Scientist: An isoleucine juts from a helix of our target, a HoxA-like transcriptional regulator from Halobacteria, and the starting nanobody settles around it.

The target is: MENSHEGNAGPTVLVVDDEQELADLYADYIEDRYTVLTAYSGPAALEKLSTDVDVVLLDRRMPELSGDEVLERIRASDADCRVVFVTAVDPGPDTIDLPFDDYLVKPVDRSTVVDAIERMLHRNTYDERLMEVVNLASRMATLESKMDIEELEDSDEYVALRKRLADLRSETGLDGLEDDIYSELTAEKMRVLLD

The starting binder is: QVQLQESGGGLVQTGGSLRLSCKASGRTSSITNTAWSRQAPGKQREFVASINVDSGRAYYSGSVKGRFTVSRDNAKETVYLQMNDLKPEDSAVYYCAALVRSPVLSGYRFSSYWGRGTQVTVSS

How does the binder sit, with each chain numbered sequentially?

Colleague: Its A35 and L99 pack on that isoleucine, the target's I96, while its framework holds the target's D97 and its CDR3 runs along the strand from D102 to V105. The structures and binding effects are all computed, so however believable they sound, none has been measured.

Scientist: Call the best design so far the template, and compare each mutant with it. In CDR2, S50 hydrogen-bonds to the backbone of the target's P93. What does S50D do?

Colleague: Predicted affinity hardly moves, so serine stays. Aspartate packs on P93 without the hydrogen bond. Elsewhere the binder's V104 gains contact with the target's T112, while the binder's R45 loses its salt bridge to D97.

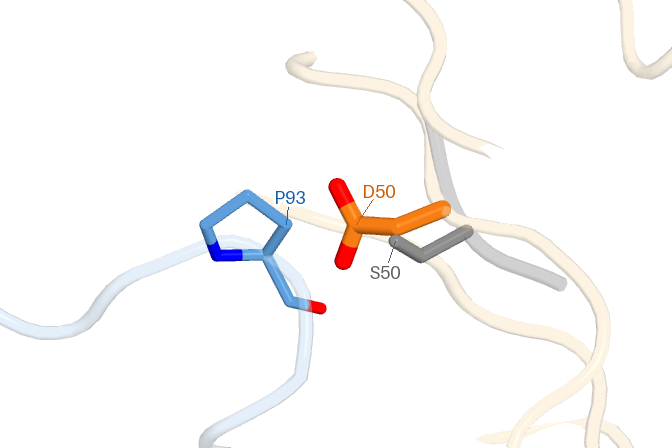
S50D beside the target's P93, with the old side chain gray, the new one orange and target residues blue. These views use one predicted model apiece and draw its polar contacts as dashes; the text goes by what most predictions agree on, which may be fewer bonds.

Scientist: In CDR3, S106 only grazes the target's P107, V108, D109 and T112. How about S106L?

Colleague: Computed binding goes up, and this becomes the template. Leucine packs on the target's D109, and the binder's V104 and W114 now meet T112 and I96, respectively. The larger side chain probably covers surface that serine could scarcely reach.

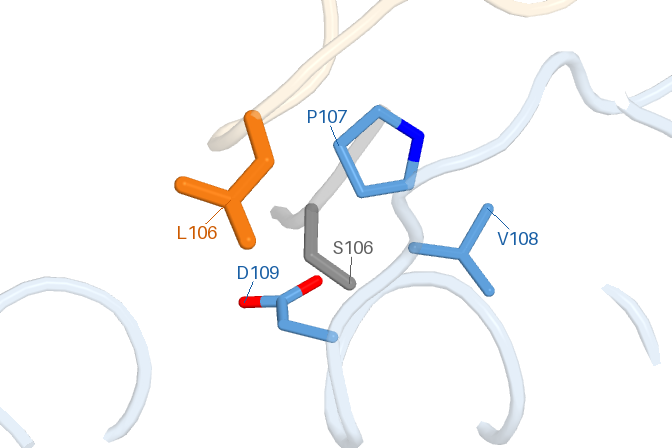
S106L with the target's P107, V108 and D109.

Scientist: The binder's R109, also in CDR3, forms a salt bridge with the target's D102 and packs on L104 and R119, despite sharing R119's charge. And R109E?

Colleague: Predicted affinity falls sharply, and no reliable bound structure emerges. Glutamate might suit R119, but it would face D102 with a like charge, which presumably matters more.

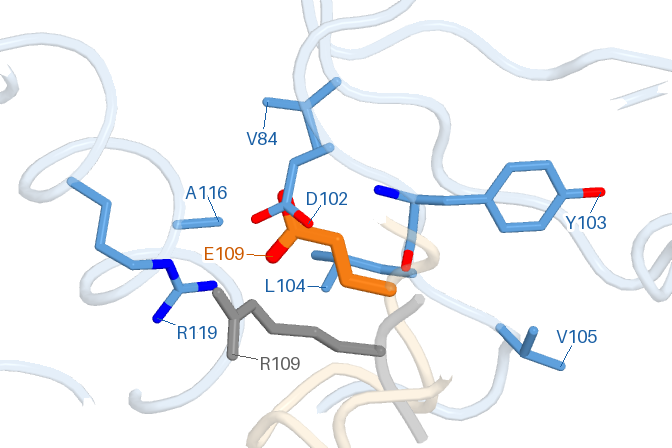
R109E near the target's D102, L104 and R119.

Scientist: Next door, the binder's Y108 packs on the target's V105, and their backbones hydrogen-bond. Is there room for Y108R?

Colleague: That is predicted to be very harmful, leaving the binder's placement uncertain. Arginine could make the same backbone bond, so I suspect the aromatic ring helps seat the loop against the valine.

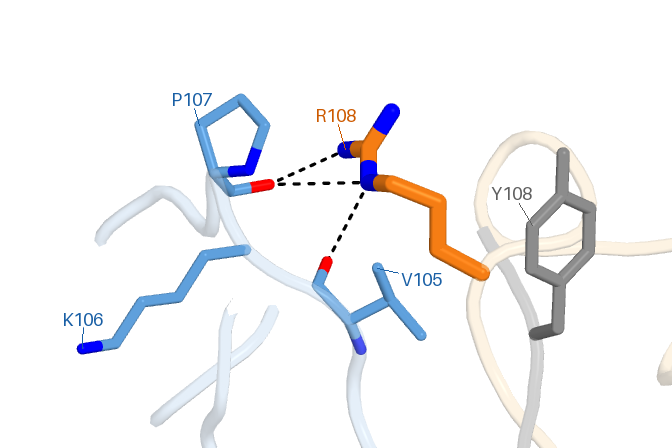
Y108R beside the target's V105, K106 and P107.

Scientist: The template's L106 rests on the target's D109. What happens with L106F?

Colleague: Computed binding goes down, so leucine remains. Phenylalanine still touches D109, and the binder's L105 reaches the target's K189, but the binder's V104 and W114 lose their contacts. Leucine seems a good size here, and a rigid ring may nudge the loop aside.

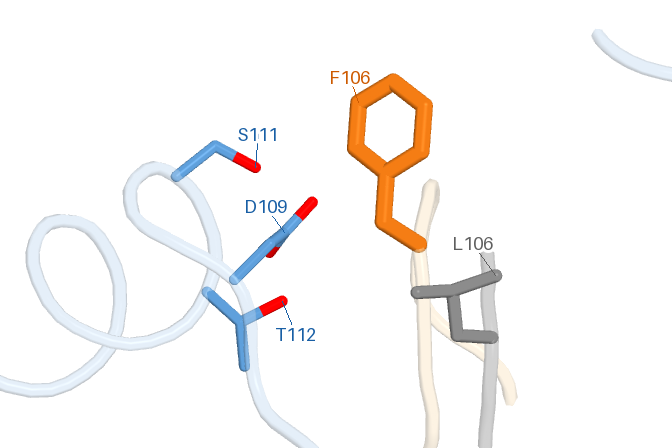
L106F with the target's D109, S111 and T112.

Scientist: In CDR1, R27 has no consistent partner on the target. What about R27Y?

Colleague: It is predicted to be harmless, with no gain either. Tyrosine finds no lasting contact, and we keep arginine.

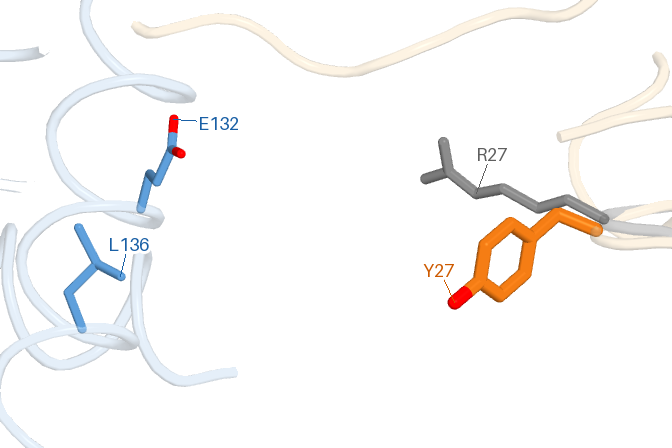
R27Y with the target's E132 and L136.

Scientist: Back in CDR3, G107 just brushes the target's P107. Suppose we make G107S.

Colleague: Predicted affinity rises, and serine joins the template. It hydrogen-bonds to the backbone of the target's V105, although the binder's L106 and W114 lose their packing. A small hydroxyl can secure the edge of a strand, and replacing glycine may also stiffen the loop.

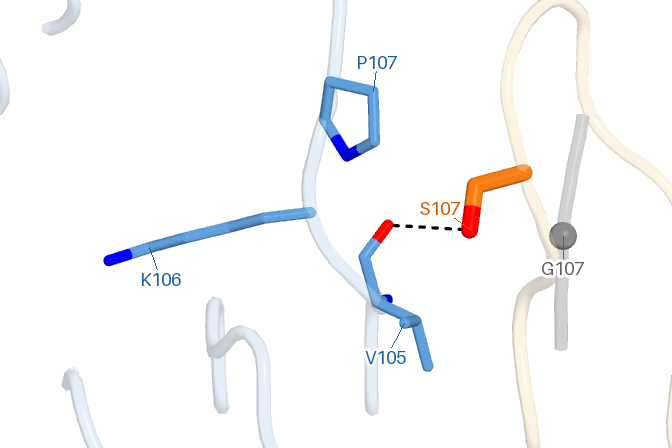
G107S beside the target's V105, K106 and P107.

Scientist: The binder's S50 still bonds to the backbone of the target's P93. How does S50R fare?

Colleague: Computed binding goes down steeply, with no dependable model of the complex. Since aspartate was tolerated, losing serine's bond is an unlikely explanation. Arginine is probably too long for the space.

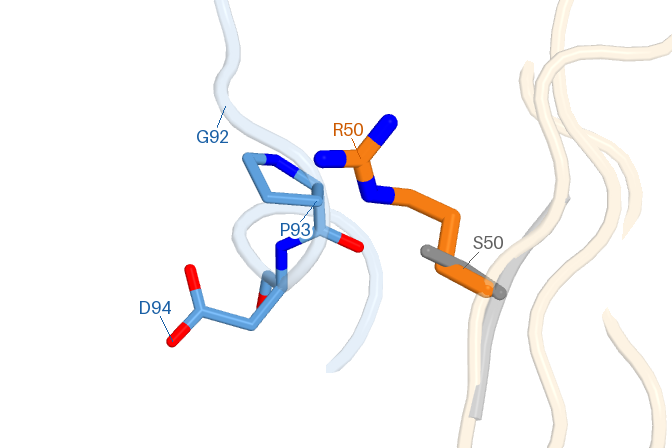
S50R near the target's G92, P93 and D94.

Scientist: Take the binder's R109 again, lying across the target's D102, L104 and R119. What does R109A give?

Colleague: A large fall in predicted affinity, and no trustworthy arrangement of the chains. Alanine adds no repulsion, which suggests that arginine's own salt bridge and packing are needed.

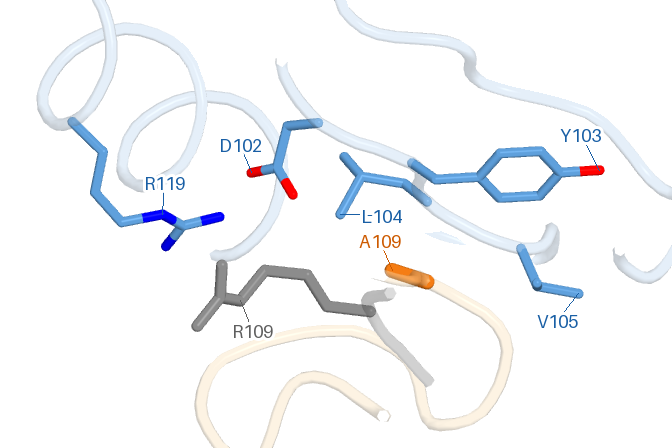
R109A with the target's D102, L104 and R119.

Scientist: And R109D, in place of that same bridge to the target's D102?

Colleague: It too is predicted to be very harmful, and the binding mode is unresolved. Aspartate likely combines both problems, with little reach for packing and a charge that opposes pairing with D102.

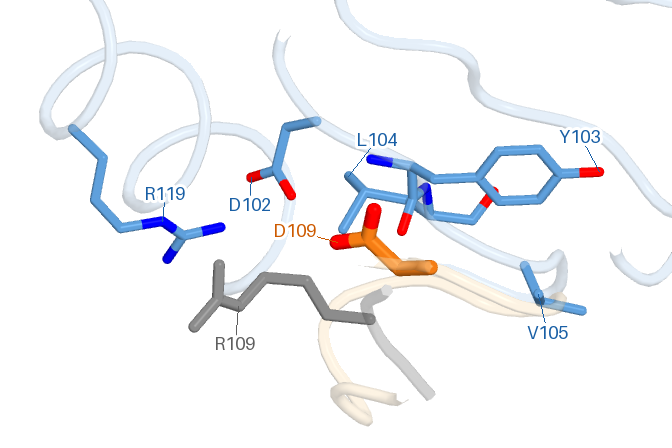
R109D with the target's D102, L104 and R119.

Scientist: CDR3's F110 packs among the target's P91, Y103 and V105, and pairs its backbone with Y103. What comes of F110L?

Colleague: Computed binding goes down a long way, and no convincing complex forms. Leucine is hydrophobic too, but it probably cannot span those three residues as a flat ring does.

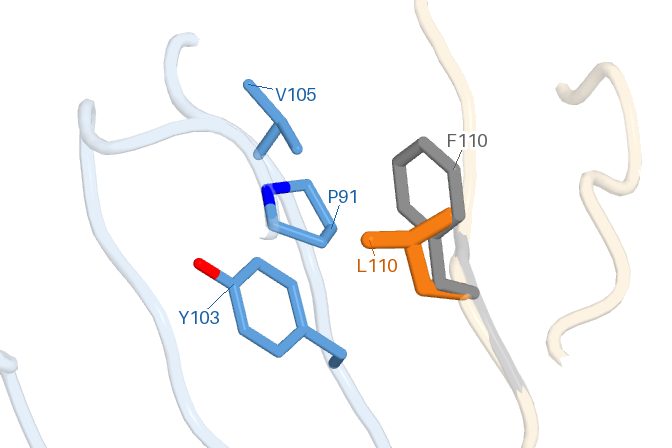
F110L among the target's P91, Y103 and V105.

Scientist: Earlier in that loop, V104 leans on the target's T112. How does V104T compare?

Colleague: The mutation is predicted to be helpful, and we carry it forward. Threonine keeps the T112 contact, and the binder's L106 packs on D109 again. A similar shape with a hydroxyl may suit this polar patch, though no new hydrogen bond appears.

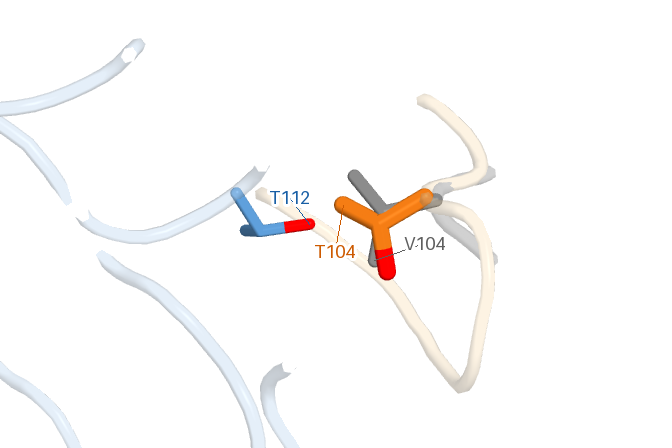
V104T against the target's T112.

Scientist: Near the end of CDR3, S112 touches the target's I96. What about S112Y?

Colleague: Predicted affinity falls heavily. Tyrosine packs on the target's F100, and the binder shifts. Its F110 gains contact with D90, but its S37 and R45 lose hydrogen bonds to D97, and F47 leaves D94. The ring seems to be accommodated at the framework's expense.

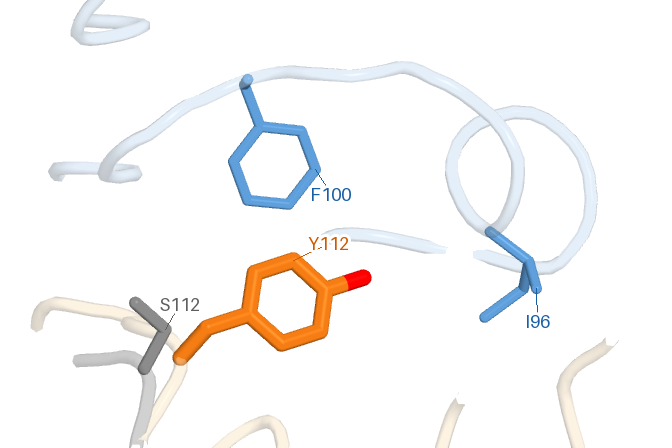
S112Y with the target's I96 and F100.

Scientist: At the start of CDR3, L99 packs on the target's P91 and I96. What is the effect of L99I?

Colleague: Computed binding goes down markedly, and the binder has no well-defined position. Isoleucine branches closer to the backbone, which may fit poorly in this template.

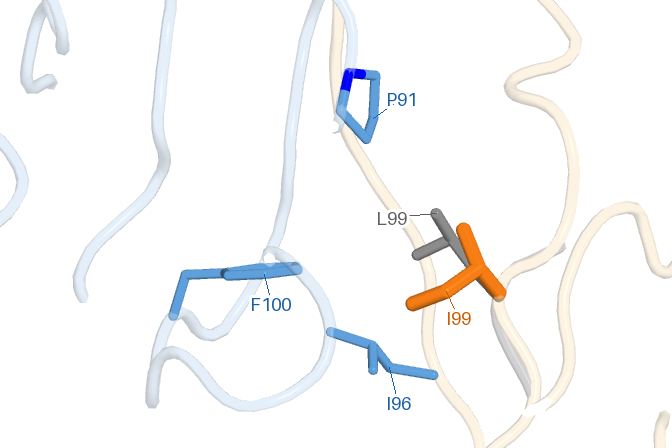
L99I near the target's P91, I96 and F100.

Scientist: Now combine T32Y, L99I and S112Y. In CDR1, T32 has no regular contact, while L99 touches the target's P91 and I96, and S112 touches I96.

Colleague: Predicted affinity rises, and all three enter the template. The binder shifts, with Y32 skimming the target's D90 and P91, and I99 packing on I96. Its Y112 hydrogen-bonds to T95 and packs on T95, I96 and F100. The binder's A35 gains I96, its F47 trades packing on D94 and D97 for P93 and I96, and its R45 loses a bond to D97's backbone. Two of these mutations were very harmful alone in the predictions, so they probably fit only in this rearranged setting. No single one can take the credit.

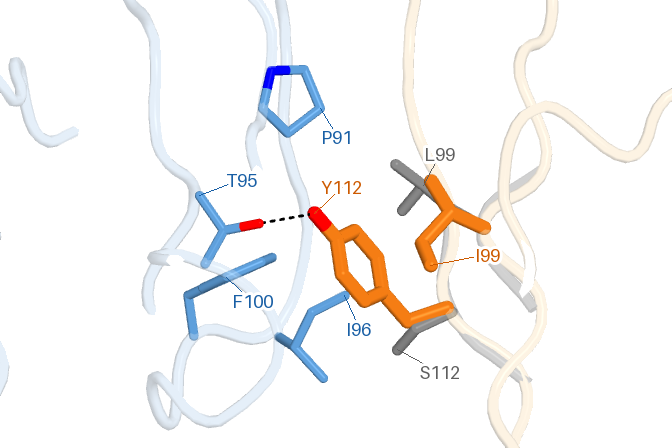
L99I and S112Y with the target's P91, T95, I96 and F100.

Scientist: The binder's S102, in CDR3, lightly touches the target's E132. What does S102R do?

Colleague: It is predicted to be harmful, so serine stays. Arginine finds no stable partner, the binder moves, and its R109 loses the salt bridge to the target's D102. That loss may explain the result, and a nearby acid evidently does not guarantee a new bridge.

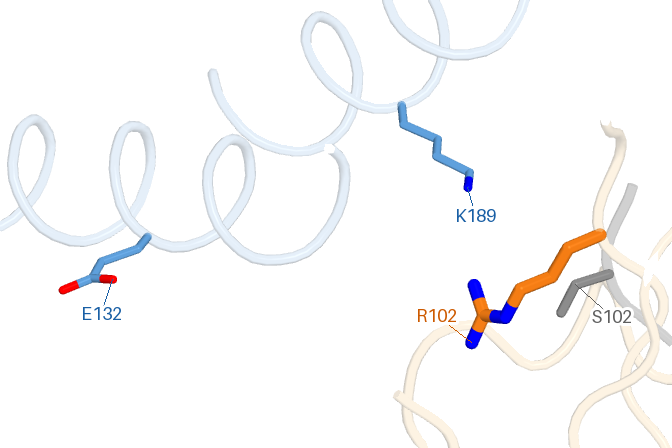
S102R with the target's E132 and K189.

Scientist: Consider S29K, Y59R and R109Y together. CDR1's S29 hydrogen-bonds to the target's R164 and E171 and packs on D167. CDR2's Y59 rests on P93, and R109 has its contacts with D102, L104 and R119.

Colleague: Computed binding goes down greatly, and the binder shifts. Its K29 has no lasting contact, R59 still packs on P93, and Y109 keeps L104 and R119 but loses D102. The missing salt bridge fits the other results at 109, but any of the three mutations could contribute.

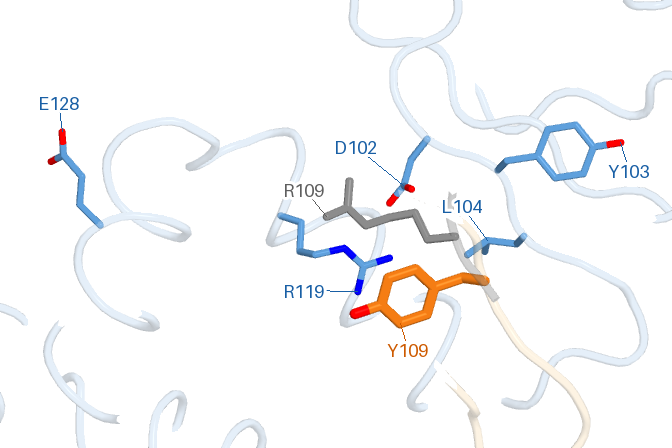
R109Y with the target's D102, L104 and R119.

Scientist: The template's I99 sits against the target's I96. How about I99S?

Colleague: Predicted affinity falls drastically, with no credible docked structure. A small polar serine would probably leave a gap beside I96, so isoleucine stays.

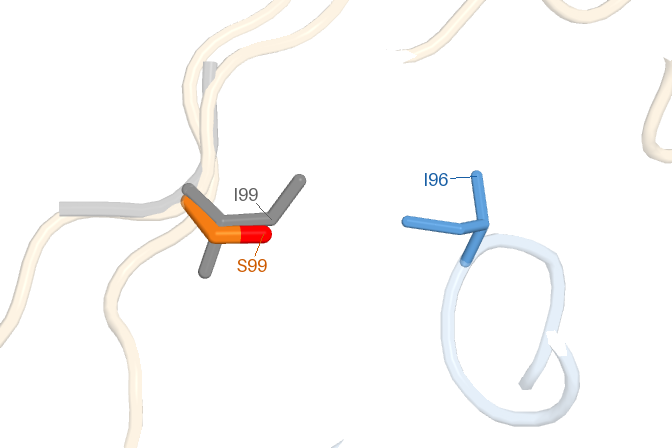
I99S beside the target's I96.

Scientist: Which design comes out best overall?

Colleague: The one carrying T32Y, L99I, V104T, S106L, G107S and S112Y. Its predicted binding is far better than the start's, and its interface is modelled with confidence.

Its sequence is: QVQLQESGGGLVQTGGSLRLSCKASGRTSSIYNTAWSRQAPGKQREFVASINVDSGRAYYSGSVKGRFTVSRDNAKETVYLQMNDLKPEDSAVYYCAAIVRSPTLLSYRFSYYWGRGTQVTVSS

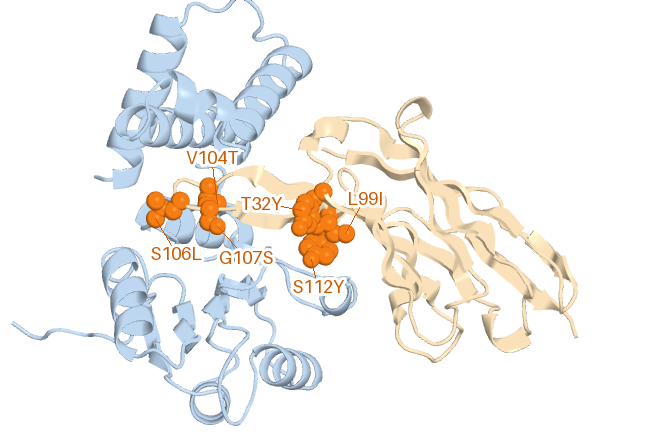
The whole final complex, with the target pale blue, the binder pale orange and side chains that differ from the start as orange spheres.

Scientist: So what does this target want from a binder?

Colleague: The predictions favor a hydrophobic collar around its I96, made by the binder's A35, F47, I99, Y112 and W114, with S37 and R45 holding the neighboring D97. The choices at 99 and 112 depend on their setting, since isoleucine and tyrosine were favorable only together and alongside Y32.

Along the target's strand, they favor aromatic rings at binder positions 108 and 110, whose backbones pair with V105 and Y103, and arginine at 109 to bridge to D102. Nearby, the binder does best with threonine at 104, leucine at 106 and a hydrogen-bonding serine at 107. In the final model, its S29 also bonds to the target's R164 and E171, and its R27 now forms salt bridges with E132 and E171.

The predictions argue against replacing the binder's R109, shrinking F110 or I99, placing phenylalanine at 106, or putting arginine at 50, 102 or 108.